The target is an M48 family metallopeptidase from candidate phyla bacteria.

Target sequence: MRSLRLVRAGLALTLLVVAACETAPLTGRSQLIIVPEQQELAMGLQAYQDVLKKSRLSRDAAASEQVSRVGLRIAAATGRTDYRWEFHLIEDKQVNAFCLPGGKVAVYTGILPVTRDDAGLAAVLGHEVSHAIARHGAERMSQGLLVETGLAATQVALARNDPGMVRNVTALLGAGASVGLLLPWSRTQESEADHLGLIYMAKAGYPPSAARDLWVRMKAMSGGQRQPEFLSTHPAPETRIQQIEAWMPEAMRYYTPR

Starting nanobody, numbered sequentially along the chain: QVQLVESGGGLVQAGGSLRLSCAASGSLFGFMTMGWYRQAPGKQRELVAVISSGGIIKYADSVEGRSTISSDNAKNTVYLQLSSLKPEDTAVYYCNADMPFFAGPPLTLDYWGQGTQVTVSS

This is the structural model for those sequences.
């Protein structure tokens, strides 16, 4: 009889976990996402509006046109016509860009010398858009929410056996632990964004080899006194360039030069 | 579109109690870290209490043992119960919400209420 309550509780928890599973595009990886899509989209819009209020848009009409034109081609390649895609070029020397949920894209002018041309920009935007399409932010937030919910229950036991975990819990609380915004993407998420990004840029008519070349340039900059801000949230797996090369034949099947 | 409205301030005698409320607008309350801060005249704003979206609570040393922070997700409201109030607790009390982001850049997204005055007379 006591086992029956435990079996019912275990079954209920299993059903909740199964109902929260999503499938990553292309790779088919199971994702545990407990953040509803409507709230994910609302967070993306709110964050984008706040960024724009705090930012100065570029006066460079040619660069702004480039961002919009390349961005719209990447957006079309995703097939997400339900997104209200927005593209803005922000005047800032940071080497950075991002895509928030709902297709809310920002590019900082400081990344343009690194992207160099349309194809390099497409590599960046394909990678960033892929994080949004695969819902990597909602996945990371969902993982953080589950960890934080369990923190009080497990913190005492972990303190006896794993002092590093106690420090990690404290750091997550100080950084808005349920958020994960200041944490790098996981290696798996980066690999998925690289893979999806190659397909999207190829579908958009940009040569996928530009992504390899972009990451070579980004890696070369990390040897200087100051790393590009882009790399602090996008850790480069040791095998990134090798994986991109391995995916090149697949990506080329989608490529139609324009 | 997140707006925070504080209430429950007022004049109270030393040793008394107050309950402050902060109502948040919008659908994102359950994902926010909510906090109470205070600013006395001529001083910098300081933390009083914070409650994370997962329920982790931290108090400032100055109010530990005399304050309780709690949240009600159904009402989108965070509360601060203050007891054993001292004249030193006289300040404007501000509600704060930090909203998480999913993607990359170093964004600071926090929201503040207008504040509610707490005055503790001797």
């Amino acid at each position: 009889m006591r086992s029956l309550r435990l079996v019912r509780a275990g079954l209920a928890l299993t059903l909740l976990v199964v109902a929260a599973c999503e499938t990553a595009p292309l790779t088919g990886r199971s994702q545990l996402i407990i953040v509803p899509e409507q709230q994910e989209l609302a967070m993306g819009l709110q964050a984008y509006q706040d960024v724009l209020k705090k930012s100065r848009l570029s006066r460079d009409a040619a660069a702004s046109e480039q961002v919009s034109r390349v961005g719209l081609r990447i957006a079309a390649a995703t097939g997400r016509t339900d997104y209200r895609w927005e593209f803005h070029l922000i005047e800032d020397k940071q080497v950075n860009a991002f895509c928030l949920p709902g297709g809310k894209v920002a590019v900082y002018t400081g990344i343009l010398p690194v992207t160099r041309d349309d194809a390099g920009l497409a590599a960046v935007l394909g990678h960033e858009v892929s994080h949004a399409i695969a819902r990597h932010g909602a996945e990371r937030m969902s993982q953080g929410l589950l960890v934080e919910t369990g923190l009080a229950a497990t913190q005492v036991a972990l303190a006896r056996n794993d002092p590093g975990m106690v420090r990690n819990v404290t750091a997550l609380l100080g950084a808005g632990a349920s958020v994960g915004l200041l944490l790098p993407w996981s290696r798996t998420q980066e690999s998925e964004a690289d893979h999806l990004g190659l397909i999207y840029m190829a579908k958009a008519g940009y040569p996928p080899s530009a992504a390899r070349d972009l990451w070579v340039r980004m890696k070369a900059m990390s040897g200087g006194q100051r790393q590009p801000e882009f790399l602090s949230t996008h850790p480069a797996p040791e095998t990134r360039i090798q994986q991109i090369e391995a995916w090149m034949p697949e990506a080329m099947r989608y490529y139609t030069p324009r | 579109q997140v707006q925070l409205v504080e209430s429950g301030g007022g004049l109270v005698q030393a040793g008394g109690s107050l309950r402050l409320s902060c109502a948040a607008s919008g659908s994102l309350f359950g994902f926010m870290t909510m906090g109470w801060y205070r600013q006395a005249p001529g001083k910098q704003r300081e933390l009083v209490a914070v409650i994370s979206s997962g329920g982790i609570i931290k108090y400032a040393d100055s109010v530990e043992g005399r304050s309780t922070i709690s949240s009600d997700n159904a009402k989108n409201t965070v509360y601060l119960q203050l007891s054993s109030l001292k004249p030193e607790d006289t300040a404007v009390y501000y509600c704060n919400a930090d909203m998480p982001f999913f993607a990359g850049p170093p964004l600071t997204l926090d929201y503040w209420g207008q504040g509610t005055q707490v005055t503790v007379s001797s």

All structures here were computed, and every effect on binding was judged from those models rather than measured.

The first design carried P100R in CDR3, where the proline lay against the target's M141 and L181. The models suggested that this edit may make the nanobody a more potent binder than the starting design, so it was kept. The arginine reached target L173 instead, and the whole pose shifted: binder V50 met L173 and F101 met E148, while S52 lost its hydrogen bond to E148. The gain may have owed as much to this reseating as to the arginine itself.

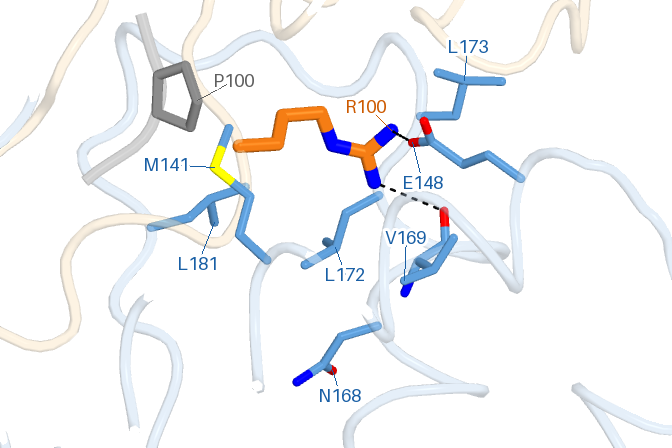
P100R near target M141, L173 and L181, with the old side chain in gray, the new one in orange and target residues in blue. Dashes in these pictures mark polar contacts in a single prediction; the text goes by what most predictions agree on, which may be fewer bonds.

Next came A103R in the same loop, where the alanine only grazed target R140. Predicted binding dropped relative to the best design so far, and the edit was discarded. The complex could not be modelled with confidence, so any explanation is tentative, but a long cation may have been unwelcome beside another arginine.

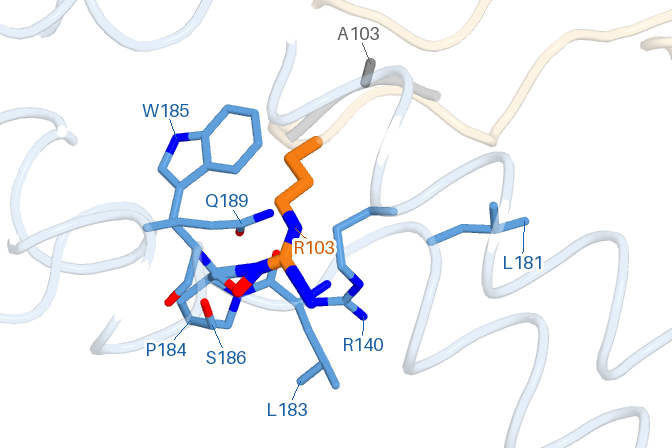
A103R with target R140, L183 and W185.

F31G changed a CDR1 phenylalanine that nestled among the target's V35, Q39, M43, M141 and L145. With this edit, the complex was predicted to be far less stable, and the phenylalanine stayed. No reliable binding arrangement emerged. Glycine has no side chain, so it probably left this largely hydrophobic patch uncovered.

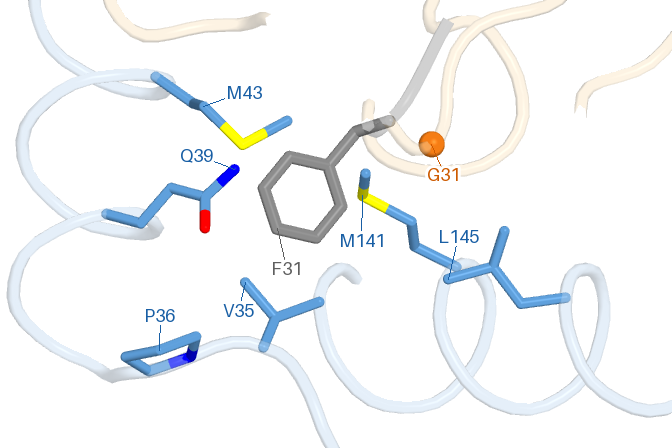
F31G with target V35, Q39, M43, M141 and L145.

In CDR2, I56L replaced an isoleucine touching target E148 and L173. The change increased predicted affinity and joined P100R in the best design so far. The leucine contacted L151, A152, Q155, T170 and L173, and the backbone of binder I57 gained a hydrogen bond to Q155. Leucine branches one carbon farther from the backbone than isoleucine, which may have let it fit this surface better with the same greasy bulk.

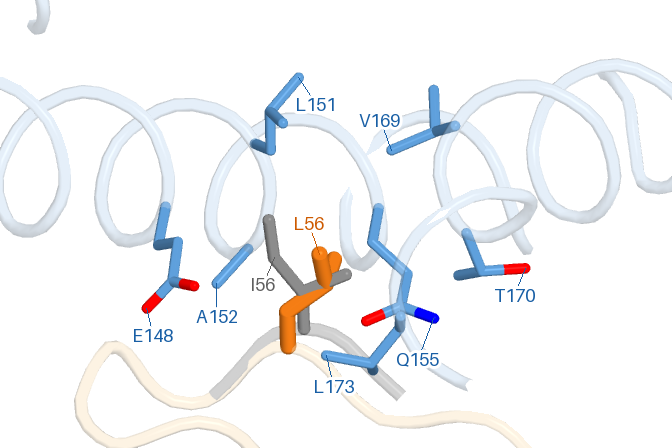
I56L with target E148, L151, A152, Q155, T170 and L173.

L56N then put a polar group in place of that leucine, which spanned target L151, A152, Q155, T170 and L173. The resulting binder was predicted to be less potent, so leucine was retained. Asparagine turned to target E148 and hydrogen-bonded to its backbone, while the bond from binder I57 to Q155 vanished, as did the contacts of binder V50 and K58 with L173. A new hydrogen bond apparently could not pay for the lost hydrophobic fit.

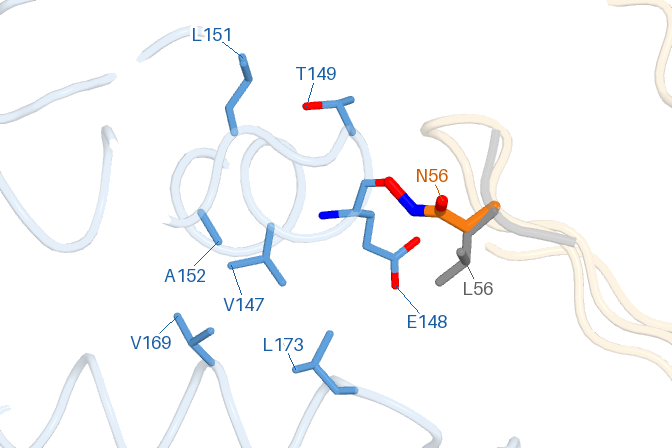
L56N with target E148, L151, A152 and L173.

Nearby in CDR2, G54S added a small side chain where glycine just skimmed target E148, T149 and A152. Computed binding stayed about level, and the edit was not taken forward. The serine hydrogen-bonded to E148 and T149, and binder Q1 and K58 gained hydrogen bonds elsewhere. Such bonds may bring little net benefit when the same groups could otherwise bond to water.

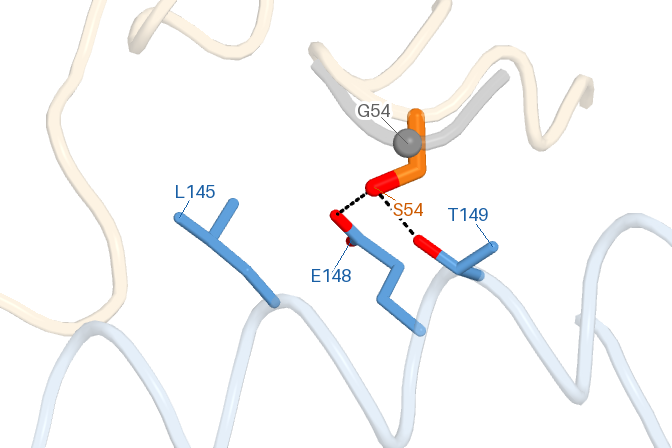
G54S with target L145, E148 and T149.

R100W returned to the CDR3 arginine, which by then hydrogen-bonded to the backbone of target L173 and rested against L173 and G176. The complex was expected to be less stable with tryptophan, so arginine remained. The ring made only glancing contact with target M141, E148 and L183, and binder F101 lost touch with E148. As arginine outperformed both proline and tryptophan, a flexible, polar side chain seemed to suit this site better than a rigid ring.

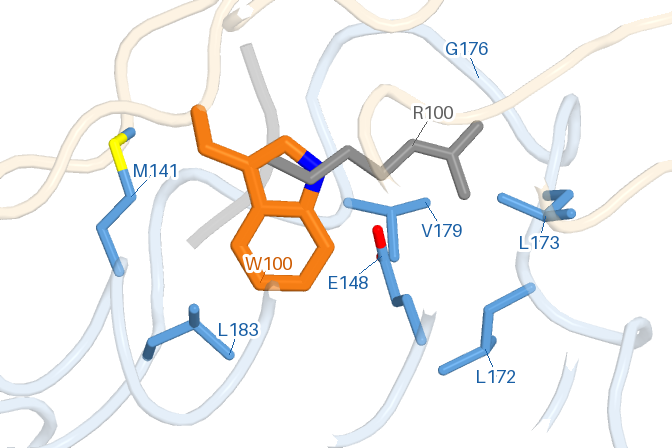
R100W with target M141, E148, L173, G176 and L183.

G54R was another edit to the CDR2 glycine lying loosely by target E148, T149 and A152. It raised the modelled affinity and was carried forward alongside P100R and I56L. The arginine lay along L145, E148 and T149. Its long aliphatic stem probably covered surface that serine could not reach, and its charge may have suited the acidic E148, although no salt bridge appeared.

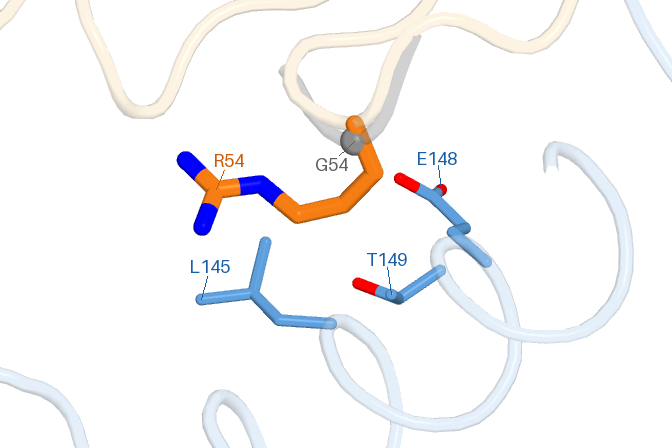
G54R with target L145, E148 and T149.

F31S swapped the CDR1 ring, still seated among target V35, Q39, M43, M141 and L145, for a small polar residue. The prediction was a far less potent binder than the best design so far, and the edit was dropped. Serine hydrogen-bonded to Q39 but lost the hydrophobic partners. As with glycine, the likely problem was the space left empty.

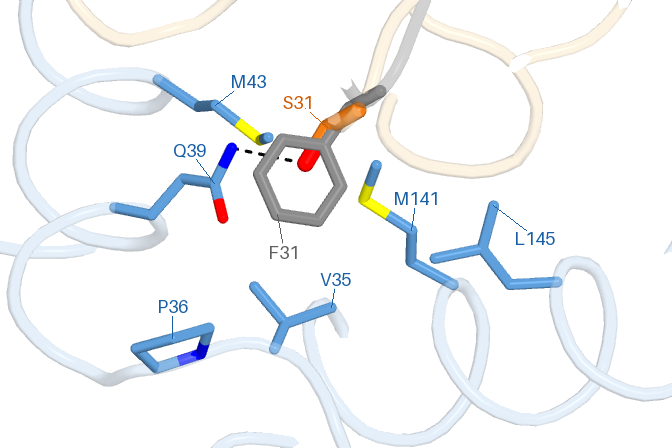
F31S with target V35, Q39, M43, M141 and L145.

F31Y added a hydroxyl to the same ring, in the same cluster of target residues. Predicted binding held roughly steady, so phenylalanine stayed. Tyrosine kept Q39, M43, M141 and L145, giving up only V35. Taken with the glycine and serine designs, this suggested that the bulky ring was what mattered.

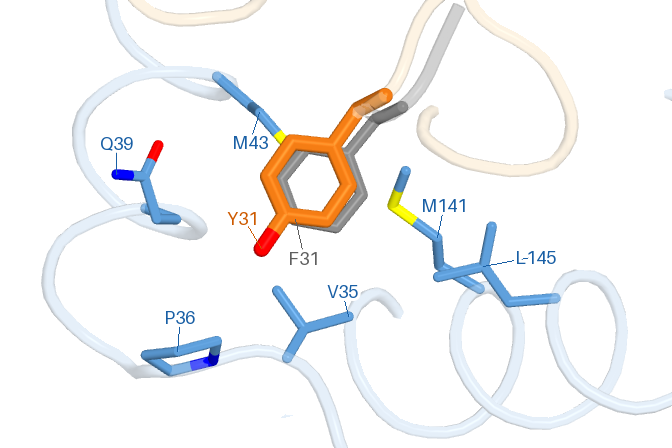
F31Y with target V35, Q39, M43, M141 and L145.

Also in CDR1, S27A removed the hydroxyl from a serine that brushed target Q39 and A42. The modelled complex was about as stable as before, and the edit was set aside. Alanine still made faint contact with Q39, so the hydroxyl had probably contributed little at this edge of the interface.

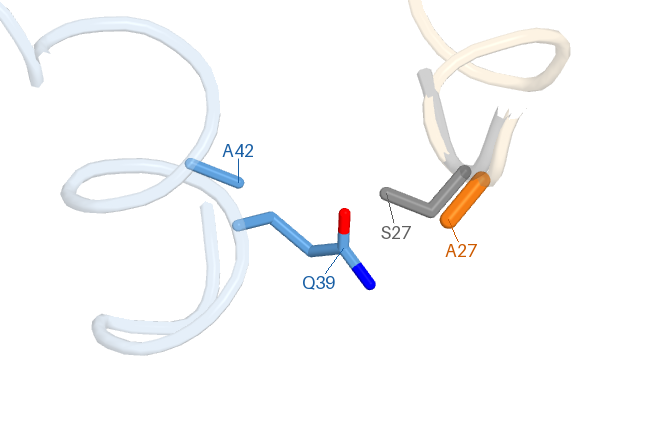
S27A with target Q39 and A42.

M99F replaced a CDR3 methionine that leaned against target M43. The change left predicted affinity essentially unaltered and was not adopted. Phenylalanine met the same M43, while binder L28 picked up target Q39 and F31 picked up P36. Either hydrophobic side chain seemed able to do the job.

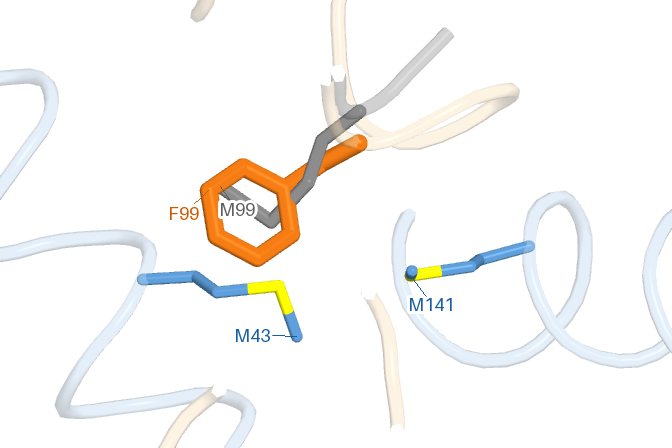
M99F with target M43 and M141.

R54Y exchanged the CDR2 arginine, stretched along target L145, E148 and T149, for an aromatic residue. The models indicated a far less potent binder, so arginine was kept. Tyrosine held on to L145 and T149 but not E148, and binder K58 lost L173; new backbone hydrogen bonds from binder F101 and F102 to R140 did not compensate. Lost charge alone was an unlikely cause, since uncharged glycine and serine had been tolerated. The stiff ring may have fitted poorly, though the contacts did not fully explain so large a drop.

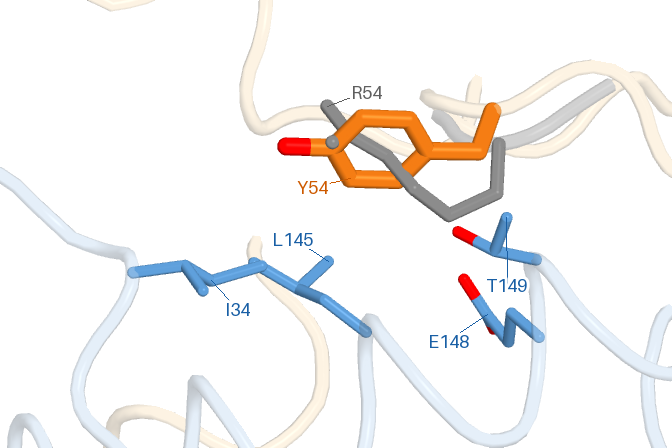
R54Y with target L145, E148 and T149.

D110S took a negative charge out of CDR3, where the aspartate sat in marginal contact with target A177 and S178. Binding was predicted to stay about the same, and the edit was left out. Serine found no consistent partner, while binder F101 traded target M141 and G144 for M43 and G44. The aspartate was probably too peripheral to matter much.

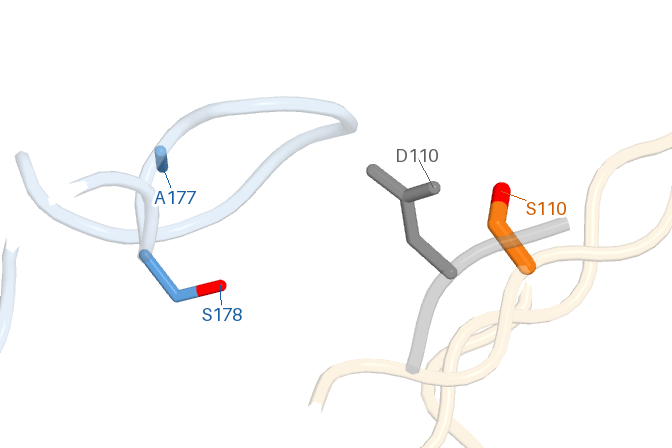
D110S with target A177 and S178.

N96D introduced a negative charge at the base of CDR3, where asparagine lightly touched target A177. The complex was computed to be about equally stable, and asparagine was retained. The aspartate made no lasting contact with the target, which probably explains the indifference, despite small gains in contact by binder R100 and F102.

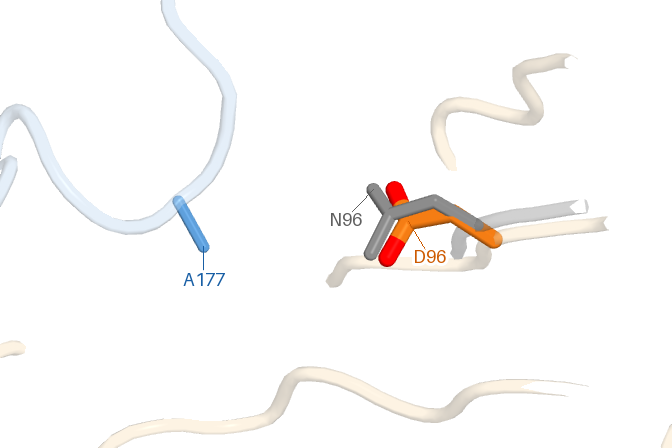
N96D with target A177.

The best design overall combined P100R, I56L and G54R. It was predicted to bind far better than the starting nanobody, although confidence in its modelled interface was only moderate.

Final sequence: QVQLVESGGGLVQAGGSLRLSCAASGSLFGFMTMGWYRQAPGKQRELVAVISSRGLIKYADSVEGRSTISSDNAKNTVYLQLSSLKPEDTAVYYCNADMRFFAGPPLTLDYWGQGTQVTVSS

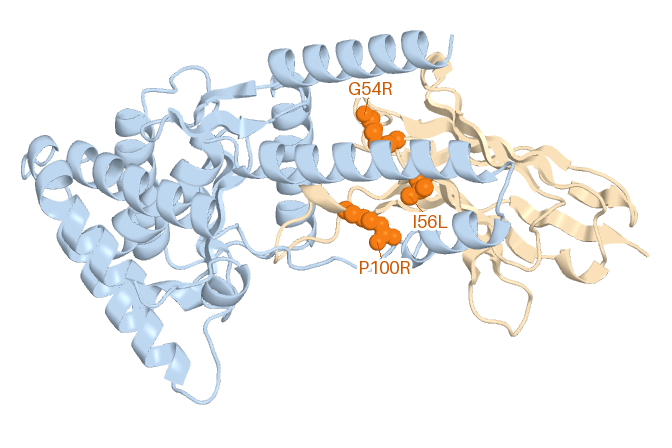
The final complex, with the target in pale blue, the binder in pale orange and the side chains that differ from the start as orange spheres.

For this target, the predictions favored an aromatic ring at binder position 31, covering target M43, M141 and L145, and a leucine at 56, against L151, A152, T170 and L173. They favored arginine at 54, along L145, E148 and T149, and also at 100, though that residue had no firm contact in the final model and may have acted through the pose.

Several unedited binder residues also carried the modelled interface, with their individual worth untested. Hydrophobic F101, F102, P105, P106, L107 and L109 in CDR3 covered a surface including target A47, V51, F98 and M141. Binder Y111 hydrogen-bonded to D50, and framework D61 and E64 formed salt bridges with R167.

The predictions argued against small residues at 31, asparagine at 56, aromatic rings at 54 or 100 and, more tentatively, arginine at 103, while the edits tried at 27, 96, 99 and 110 made little difference. Above all, they favored well-fitted hydrophobic contact over trading it away for a hydrogen bond.